# Antibody swaps against a bacterial YCII-related domain-containing protein

The target is a bacterial YCII-related domain-containing protein.

Target sequence: MPQYAAIIYASDVDPTRPEAADLMKDYNEFGEGARAVIRGGAALYPTATATTVRVTGGKGGDLVTSDGPYAETKEALTGFYLLECADLDEAVKVAARIPGAWDGAIEVRPVVDFGQ

Starting antibody Fv, numbered sequentially along each chain: VH: QVQLQESGPGLVKPSETLSLTCTVSGGSITTEYVYWGWIRQPPGKGLEWIGSIDYSLDTNYNPSLKSRVTISVDTSKNQFSLKMNSMTAADTAVYYCAREEPFFHPGNPGAVSLAFGYWGQGTLVTVSS VL: QSALTQPPSVSGAPGQRVAISCTGSSANTGVWVGIHWYQQLPRTAPKLLIYGNDERPSGVPDRFSGSQSGTSASLVITGLQPEDEADYFCQSFDLSTRRSVFGTGTKVTVL

Folding the sequences together gives this model.
Amino acid sequence: MPQYAAIIYASDVDPTRPEAADLMKDYNEFGEGARAVIRGGAALYPTATATTVRVTGGKGGDLVTSDGPYAETKEALTGFYLLECADLDEAVKVAARIPGAWDGAIEVRPVVDFGQ
Amino acid sequence: QVQLQESGPGLVKPSETLSLTCTVSGGSITTEYVYWGWIRQPPGKGLEWIGSIDYSLDTNYNPSLKSRVTISVDTSKNQFSLKMNSMTAADTAVYYCAREEPFFHPGNPGAVSLAFGYWGQGTLVTVSS
Amino acid sequence: QSALTQPPSVSGAPGQRVAISCTGSSANTGVWVGIHWYQQLPRTAPKLLIYGNDERPSGVPDRFSGSQSGTSASLVITGLQPEDEADYFCQSFDLSTRRSVFGTGTKVTVL
Repeated sequence: MPQYAAIIYASDVDPTRPEAADLMKDYNEFGEGARAVIRGGAALYPTATATTVRVTGGKGGDLVTSDGPYAETKEALTGFYLLECADLDEAVKVAARIPGAWDGAIEVRPVVDFGQ
Repeated sequence: QVQLQESGPGLVKPSETLSLTCTVSGGSITTEYVYWGWIRQPPGKGLEWIGSIDYSLDTNYNPSLKSRVTISVDTSKNQFSLKMNSMTAADTAVYYCAREEPFFHPGNPGAVSLAFGYWGQGTLVTVSS
Repeated sequence: QSALTQPPSVSGAPGQRVAISCTGSSANTGVWVGIHWYQQLPRTAPKLLIYGNDERPSGVPDRFSGSQSGTSASLVITGLQPEDEADYFCQSFDLSTRRSVFGTGTKVTVL
């Protein structure tokens, strides 16, 4: 059965603060309701915790790090799911139930299958 | 590795104030996204959450104890503390400090789950004349 | 005031199955974000056994399992062992208030 990445772009919130309590209840309800198709995923800490890594000069070149996310956007990458669905139409229907779809967007992409 | 250790008096007289300290080692008291809590257990009885202080230094207390409890942090000593006023015999218990922190849940990974992952060994406090 | 109610004790012979319930009061909305379970061996600190209803931390044997339905959560021990004789506590955490509530506790006796 194919897998799909559901990549969440939404408000850059701290999931451990009381301001996120209603949002976390919504994510819990989604996750419990979609247990049968969820195969992985993660919630991410806010983009302020990110470190961006580059190597300049190509392979074997100089390591460069900077604080913050690669892209500074209004809707940040806040997490992702791996979904096992029969097809893209099913994956899209599941992704529409992710809370980040309601005030942001979910990017659904098929996962490459290298023969497991 | 993060370790927590309670310290303070084992004996408190009735009506006096209990003062306990939890020393954190192997990690920082200013670690983001965690909560520092106090829990007590009367001998032979269950666990009662007293209160916590979070990484933003906001405190939250058990409503039944709130009027007598203060939790504070000393970042220079990597410690947090409990003060409990007006102690009575009913307050005799083992007192634990603990850290509540996020845990990854593979089946529900979009929701953050917070649980007490690190506990001190506990210290018995007896309230007696 | 609000407590998670557990049976005071359960018992079983080695190899048997025991289950421990954890029930919220009617004052709760009936659905928790996640229930955690702690094992407390005699004269030791509690140890996290199950979190988020059903997930085991590293090092916890798979004979321990958890579930949640409605206002009730359950811890199940299969293949009961003598070393499982302990007190077991459920716990909930309300992120909006940052308050924790422990269950009343269950003593498991291995016969």

All structures and binding effects are computed predictions, with no experimental test behind them.

## Heavy-chain Y33H+A111V

The heavy-chain Y33H+A111V mutant outperforms the starting design in silico, and both swaps are kept. Tyr33 in CDR-H1 lies against target Asp14, Thr16, Tyr45, Pro46 and Thr49, whereas the smaller histidine retains only Tyr45. In CDR-H3, Val111 meets target Tyr27 and Asn28 as alanine does, while heavy-chain Val112 loses target Met24. Valine's extra nonpolar surface may improve the fit, but neither swap is tested alone.

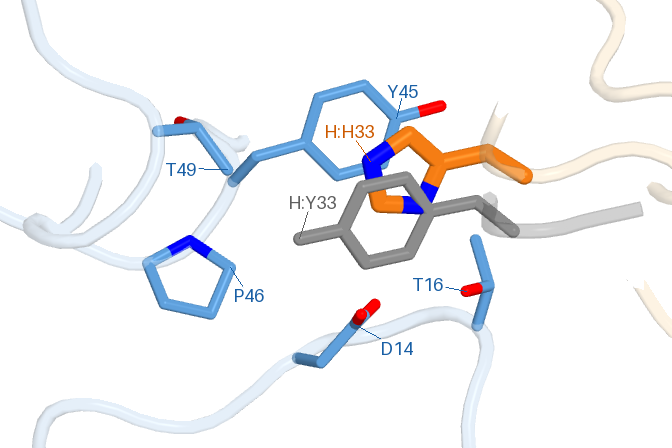
Heavy-chain Y33H, with the old side chain gray, the new one orange, and target Asp14, Thr16, Tyr45, Pro46 and Thr49 blue. Throughout, dashed lines are the polar contacts of just the one model drawn; the discussion ignores those that don't recur across predictions.

## Heavy-chain H105S+G107Y

For heavy-chain H105S+G107Y in CDR-H3, the predicted effect is negative relative to the best design so far. Serine loses a faint contact with target Arg35, and tyrosine rests against that arginine in place of glycine's backbone hydrogen bond. Heavy-chain Phe104 gains target Ala42, but heavy-chain Asn108 loses target Gly31 and Glu32, suggesting an unfavorable shift of the loop.

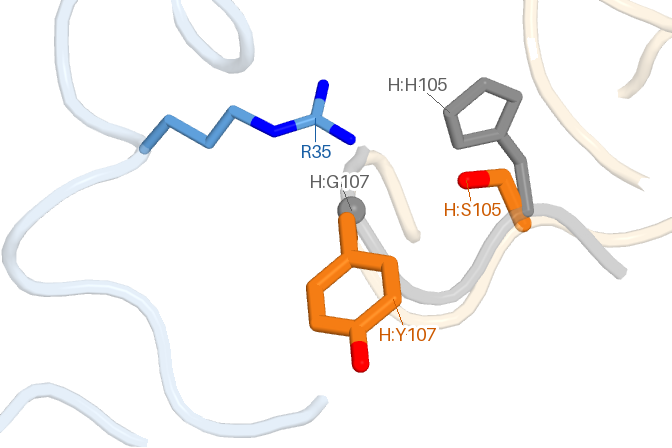
Heavy-chain H105S+G107Y with target Arg35.

## Heavy-chain Y55N

Heavy-chain Y55N performs about the same in silico and is not kept. Tyr55 in CDR-H2 hydrogen-bonds to target Asp14 and Thr16, while the shorter asparagine makes no lasting contact. Those bonds apparently contribute little, perhaps because water can replace them.

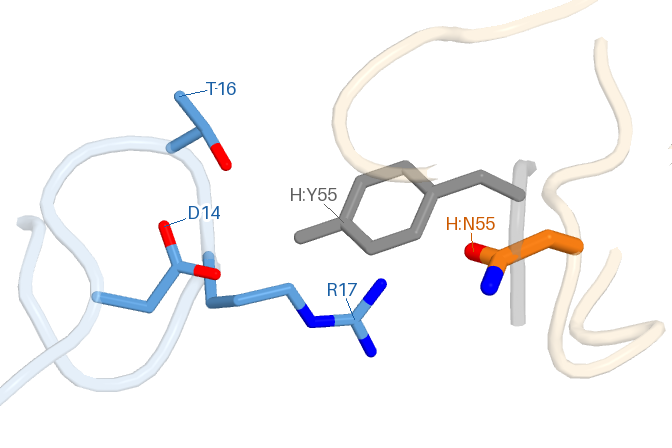
Heavy-chain Y55N with target Asp14, Thr16 and Arg17.

## Heavy-chain N108L

Heavy-chain N108L underperforms by a wide margin in silico. Asn108 in CDR-H3 sits on a target helix at Gly31 and hydrogen-bonds to its Asn28 and Glu32. Leucine touches target Gly31 and Glu32, but its side chain cannot form hydrogen bonds, which probably explains the decline. A new contact between heavy-chain Val112 and target Thr16 does not compensate.

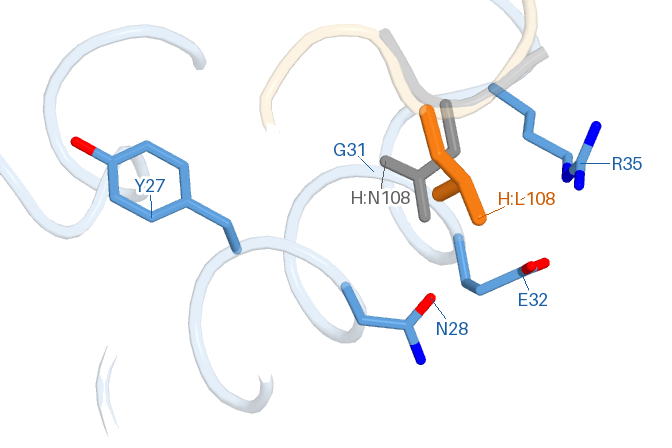
Heavy-chain N108L with target Tyr27, Asn28, Gly31, Glu32 and Arg35.

## Heavy-chain D54F + light-chain V33T

The predicted effect of heavy-chain D54F + light-chain V33T is neutral, leaving the best design so far unchanged. Phenylalanine in CDR-H2 only grazes target Arg17, where aspartate forms a salt bridge, and threonine in CDR-L1 loses valine's contact with target Asn28. Heavy-chain Tyr55 also loses its bond to target Asp14. These interactions appear dispensable here.

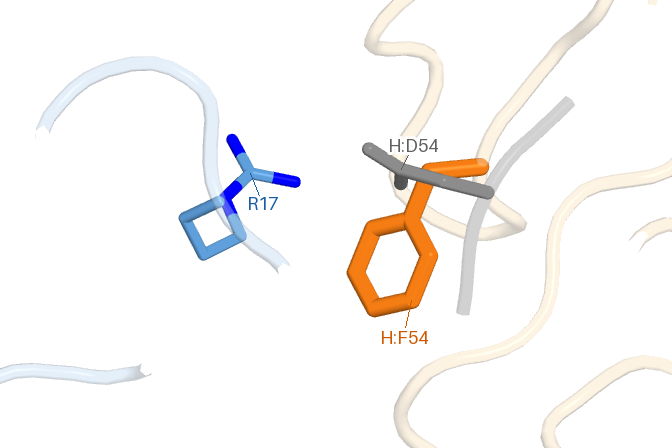
Heavy-chain D54F with target Arg17.

## Heavy-chain G110M

Heavy-chain G110M has a positive predicted effect and is carried forward. Gly110 in CDR-H3 only brushes the target, whereas methionine settles against target Ile8, Tyr27, Ala43, Gly79 and Tyr81. Its flexible, nonpolar side chain likely fills a hydrophobic pocket between helix and strands. The gain comes despite the loss of the hydrogen bond from heavy-chain Asn108 to target Glu32.

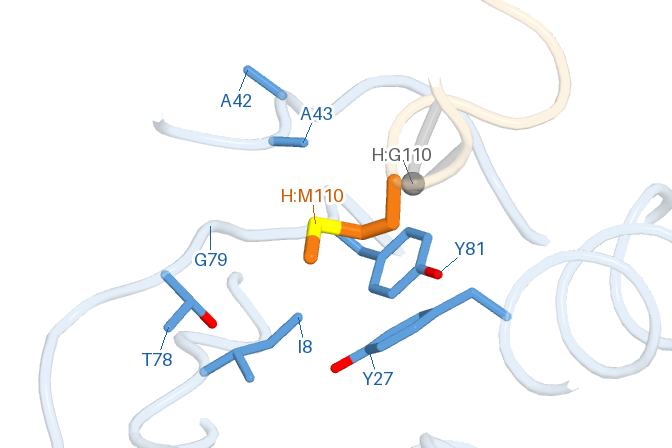
Heavy-chain G110M with target Ile8, Tyr27, Ala43, Gly79 and Tyr81.

## Heavy-chain D58N + light-chain L95R

Heavy-chain D58N + light-chain L95R roughly matches the best design so far in silico and is not adopted. Asparagine in CDR-H2 gives up a salt bridge to target Arg17. In CDR-L3, arginine leaves leucine's contacts with target Thr16, Arg17 and Pro18, keeps Ala21, reaches Lys25 and forms a salt bridge with Asp22. Light-chain Phe93 picks up target Pro18 and Ala21, so gains and losses may cancel.

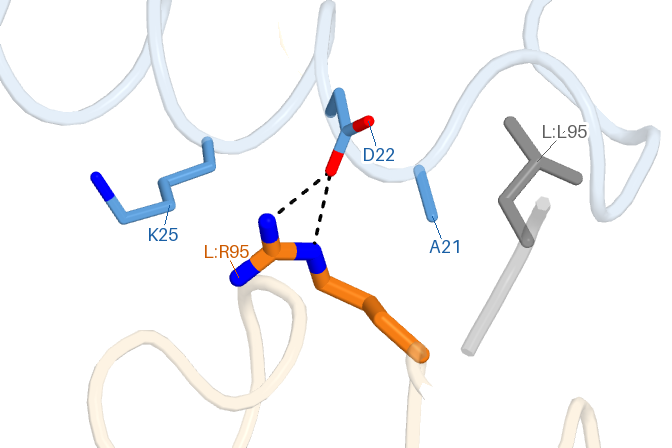
Light-chain L95R, with the old binder laid onto the new pose, beside target Ala21, Asp22 and Lys25.

## Heavy-chain Y55E+P109R

The heavy-chain Y55E+P109R mutant underperforms in silico. Glu55 trades tyrosine's bond to target Asp14 for a salt bridge to target Arg17, but heavy-chain Asp58 loses its own bridge there. Pro109 in CDR-H3 lies against target Gly40, Gly41 and Tyr81. Arginine keeps only Gly41 of these, along with the backbone hydrogen bond to target Ala43. Poorer packing is a plausible cause, although either swap could contribute.

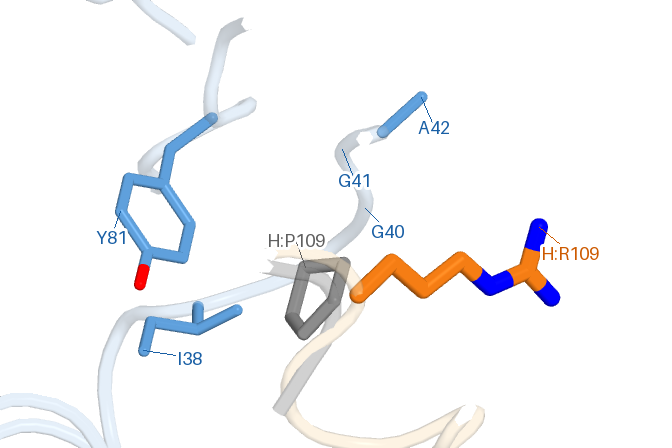
Heavy-chain P109R with target Ile38, Gly40, Gly41, Ala42 and Tyr81.

## Heavy-chain P109L

With heavy-chain P109L alone, the predicted effect is strongly negative. Leucine preserves the backbone bond to target Ala43 and touches target Gly41 and Ala42, but loses Gly40 and Tyr81. Hydrophobicity therefore seems insufficient. Proline's compact ring probably fits this strand surface better and may also hold the loop in shape.

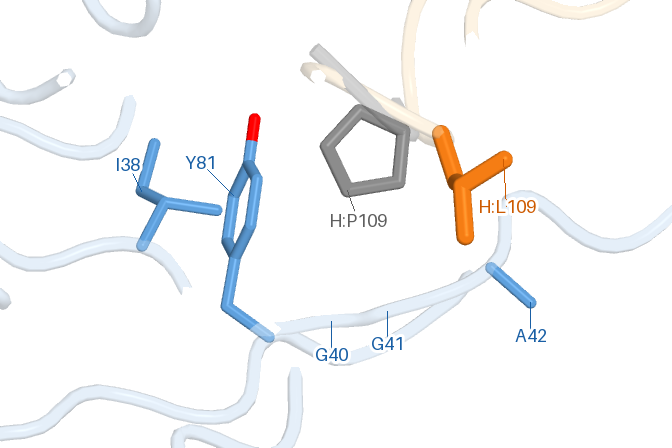
Heavy-chain P109L with target Ile38, Gly40, Gly41, Ala42 and Tyr81.

## Heavy-chain Y55E+M110W

Heavy-chain Y55E+M110W underperforms severely in silico. Glu55 loses tyrosine's contacts with target Asp14 and Arg17. Trp110 keeps all of methionine's partners and adds target Met24, Ala42 and Thr78, yet the backbone bond between heavy-chain Pro109 and target Ala43 disappears. The bulky indole may push the loop off the strand, though its effect is not separated from that of Glu55.

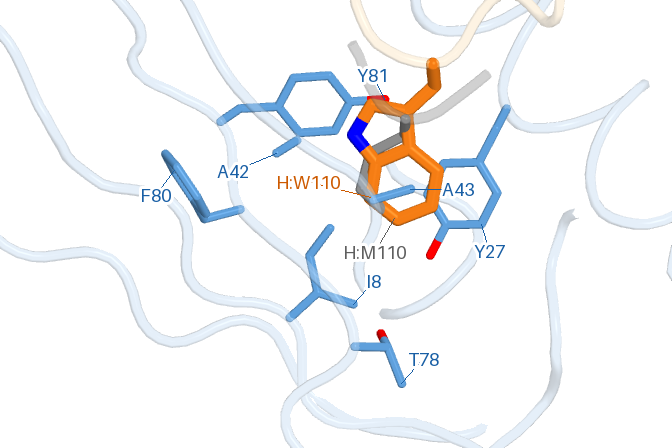
Heavy-chain M110W with target Ile8, Tyr27, Ala42, Ala43, Thr78 and Tyr81.

## Heavy-chain H33K+P109K

A large negative effect is predicted for heavy-chain H33K+P109K. In the best design so far, His33 hydrogen-bonds to target Asp14 and Thr16. Lysine there forms a salt bridge with Asp14 and keeps target Tyr45, but loses Thr16. Heavy-chain Lys109 retains the backbone bond while losing target Gly40 and Tyr81. This resembles the leucine and arginine swaps, but both sites may share the cost.

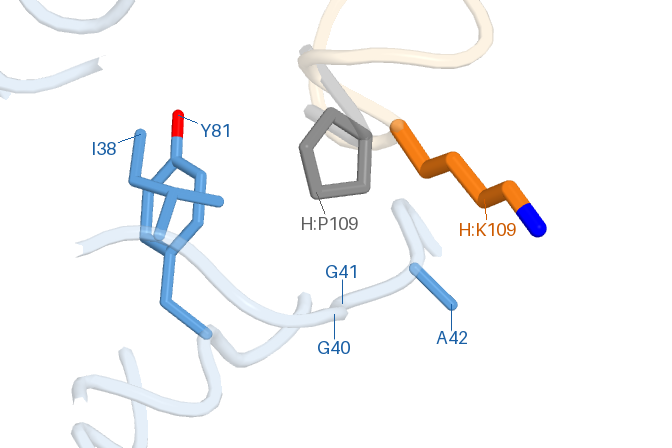
Heavy-chain P109K with target Ile38, Gly40, Gly41, Ala42 and Tyr81.

## Heavy-chain Y55R

Heavy-chain Y55R makes no appreciable difference in silico, so tyrosine stays. Arginine loses the contacts with target Asp14 and Arg17, and light-chain Leu95 separates from target Thr16. As with asparagine, the result suggests that heavy-chain position 55 contributes little to predicted binding.

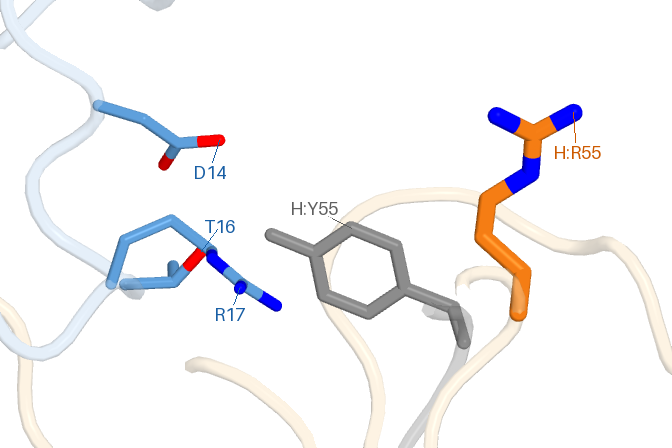
Heavy-chain Y55R with target Asp14, Thr16 and Arg17.

## Heavy-chain P109Y

In silico, heavy-chain P109Y underperforms the best design so far. Tyrosine stretches along target Ile38, Arg39, Gly40 and Gly41 and keeps the backbone bond to Ala43, but loses target Tyr81. The broader contact apparently cannot replace proline's fit or rigidity.

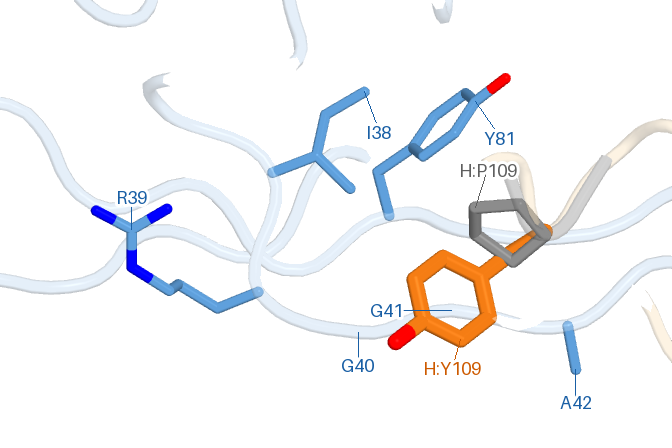
Heavy-chain P109Y with target Ile38, Arg39, Gly40, Gly41 and Tyr81.

## Heavy-chain P109V + light-chain V31T

The predicted effect of heavy-chain P109V + light-chain V31T is negative. Val109 preserves proline's contacts with target Gly40, Gly41 and Tyr81 but lacks the backbone bond to Ala43. In CDR-L1, threonine only skims target Lys25, against which the original valine rests. Heavy-chain Asn108 also loses target Gly31. Altered CDR-H3 geometry is a possible cause, but the light-chain swap may matter too.

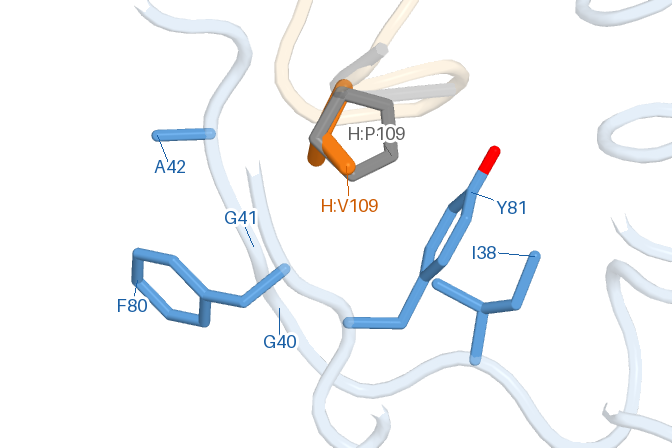
Heavy-chain P109V with target Ile38, Gly40, Gly41, Phe80 and Tyr81.

## Heavy-chain E100Q+G117A

Heavy-chain E100Q+G117A outperforms the best design so far in silico and replaces it. Neither CDR-H3 position makes lasting target contact before or after the swaps, so direct contacts do not explain the gain. Elsewhere, the backbone of heavy-chain Gly107 gains a hydrogen bond to target Arg35, and light-chain Val33 meets target Met24. Removing a charge or a flexible glycine may help position the loop.

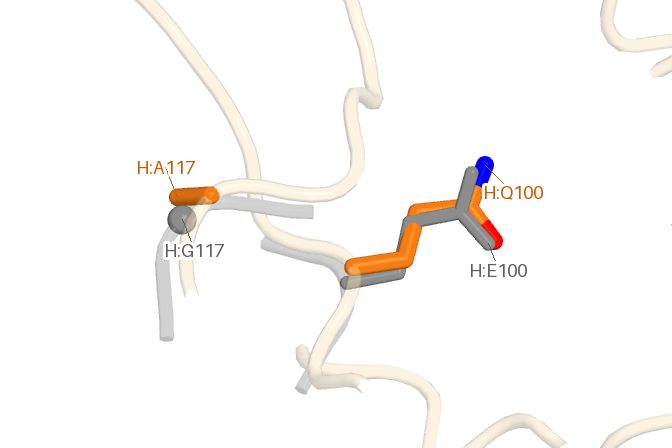
Heavy-chain E100Q+G117A, with no target residue near enough to be drawn.

## Heavy-chain Y33H+E100Q+G110M+A111V+G117A

The best design overall carries heavy-chain Y33H+E100Q+G110M+A111V+G117A. It far outperforms the starting design in silico, and its interface is predicted with confidence.

Final sequence: VH: QVQLQESGPGLVKPSETLSLTCTVSGGSITTEHVYWGWIRQPPGKGLEWIGSIDYSLDTNYNPSLKSRVTISVDTSKNQFSLKMNSMTAADTAVYYCARQEPFFHPGNPMVVSLAFAYWGQGTLVTVSS VL: QSALTQPPSVSGAPGQRVAISCTGSSANTGVWVGIHWYQQLPRTAPKLLIYGNDERPSGVPDRFSGSQSGTSASLVITGLQPEDEADYFCQSFDLSTRRSVFGTGTKVTVL

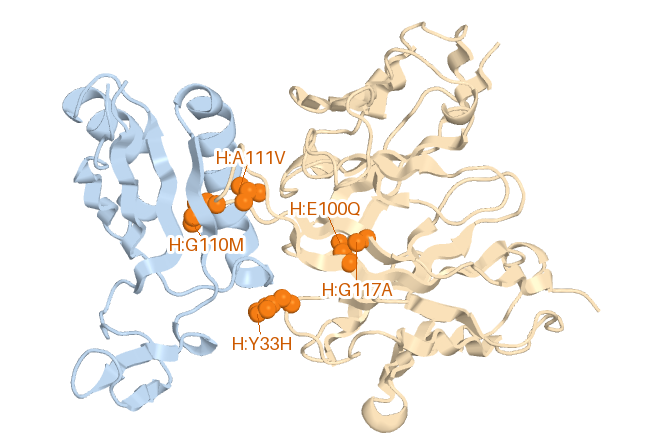
The final complex, with the target pale blue, the binder pale orange and side chains that differ from the start as orange spheres.

## What the predictions favor

The predictions favor an interface carried by heavy-chain positions 108 to 110. They prefer a polar asparagine at 108, hydrogen-bonded to target Asn28, and proline at 109, which combines contact with target Tyr81 and a backbone bond to target Ala43. At 110 they prefer a flexible hydrophobic side chain, methionine, reaching toward target Ile8, Tyr27 and Tyr81. Heavy-chain His33 with Val111, and Gln100 with Ala117, are supported only as pairs.

The CDR-H2 contacts around target Asp14 and Arg17 appear more tolerant of change. The swaps to avoid are leucine at heavy-chain 108, replacements for heavy-chain Pro109 and, less certainly, bulky aromatics at heavy-chain 107 or 110. Added contact is not expected to help when it disturbs the fit of CDR-H3 against the target's strand.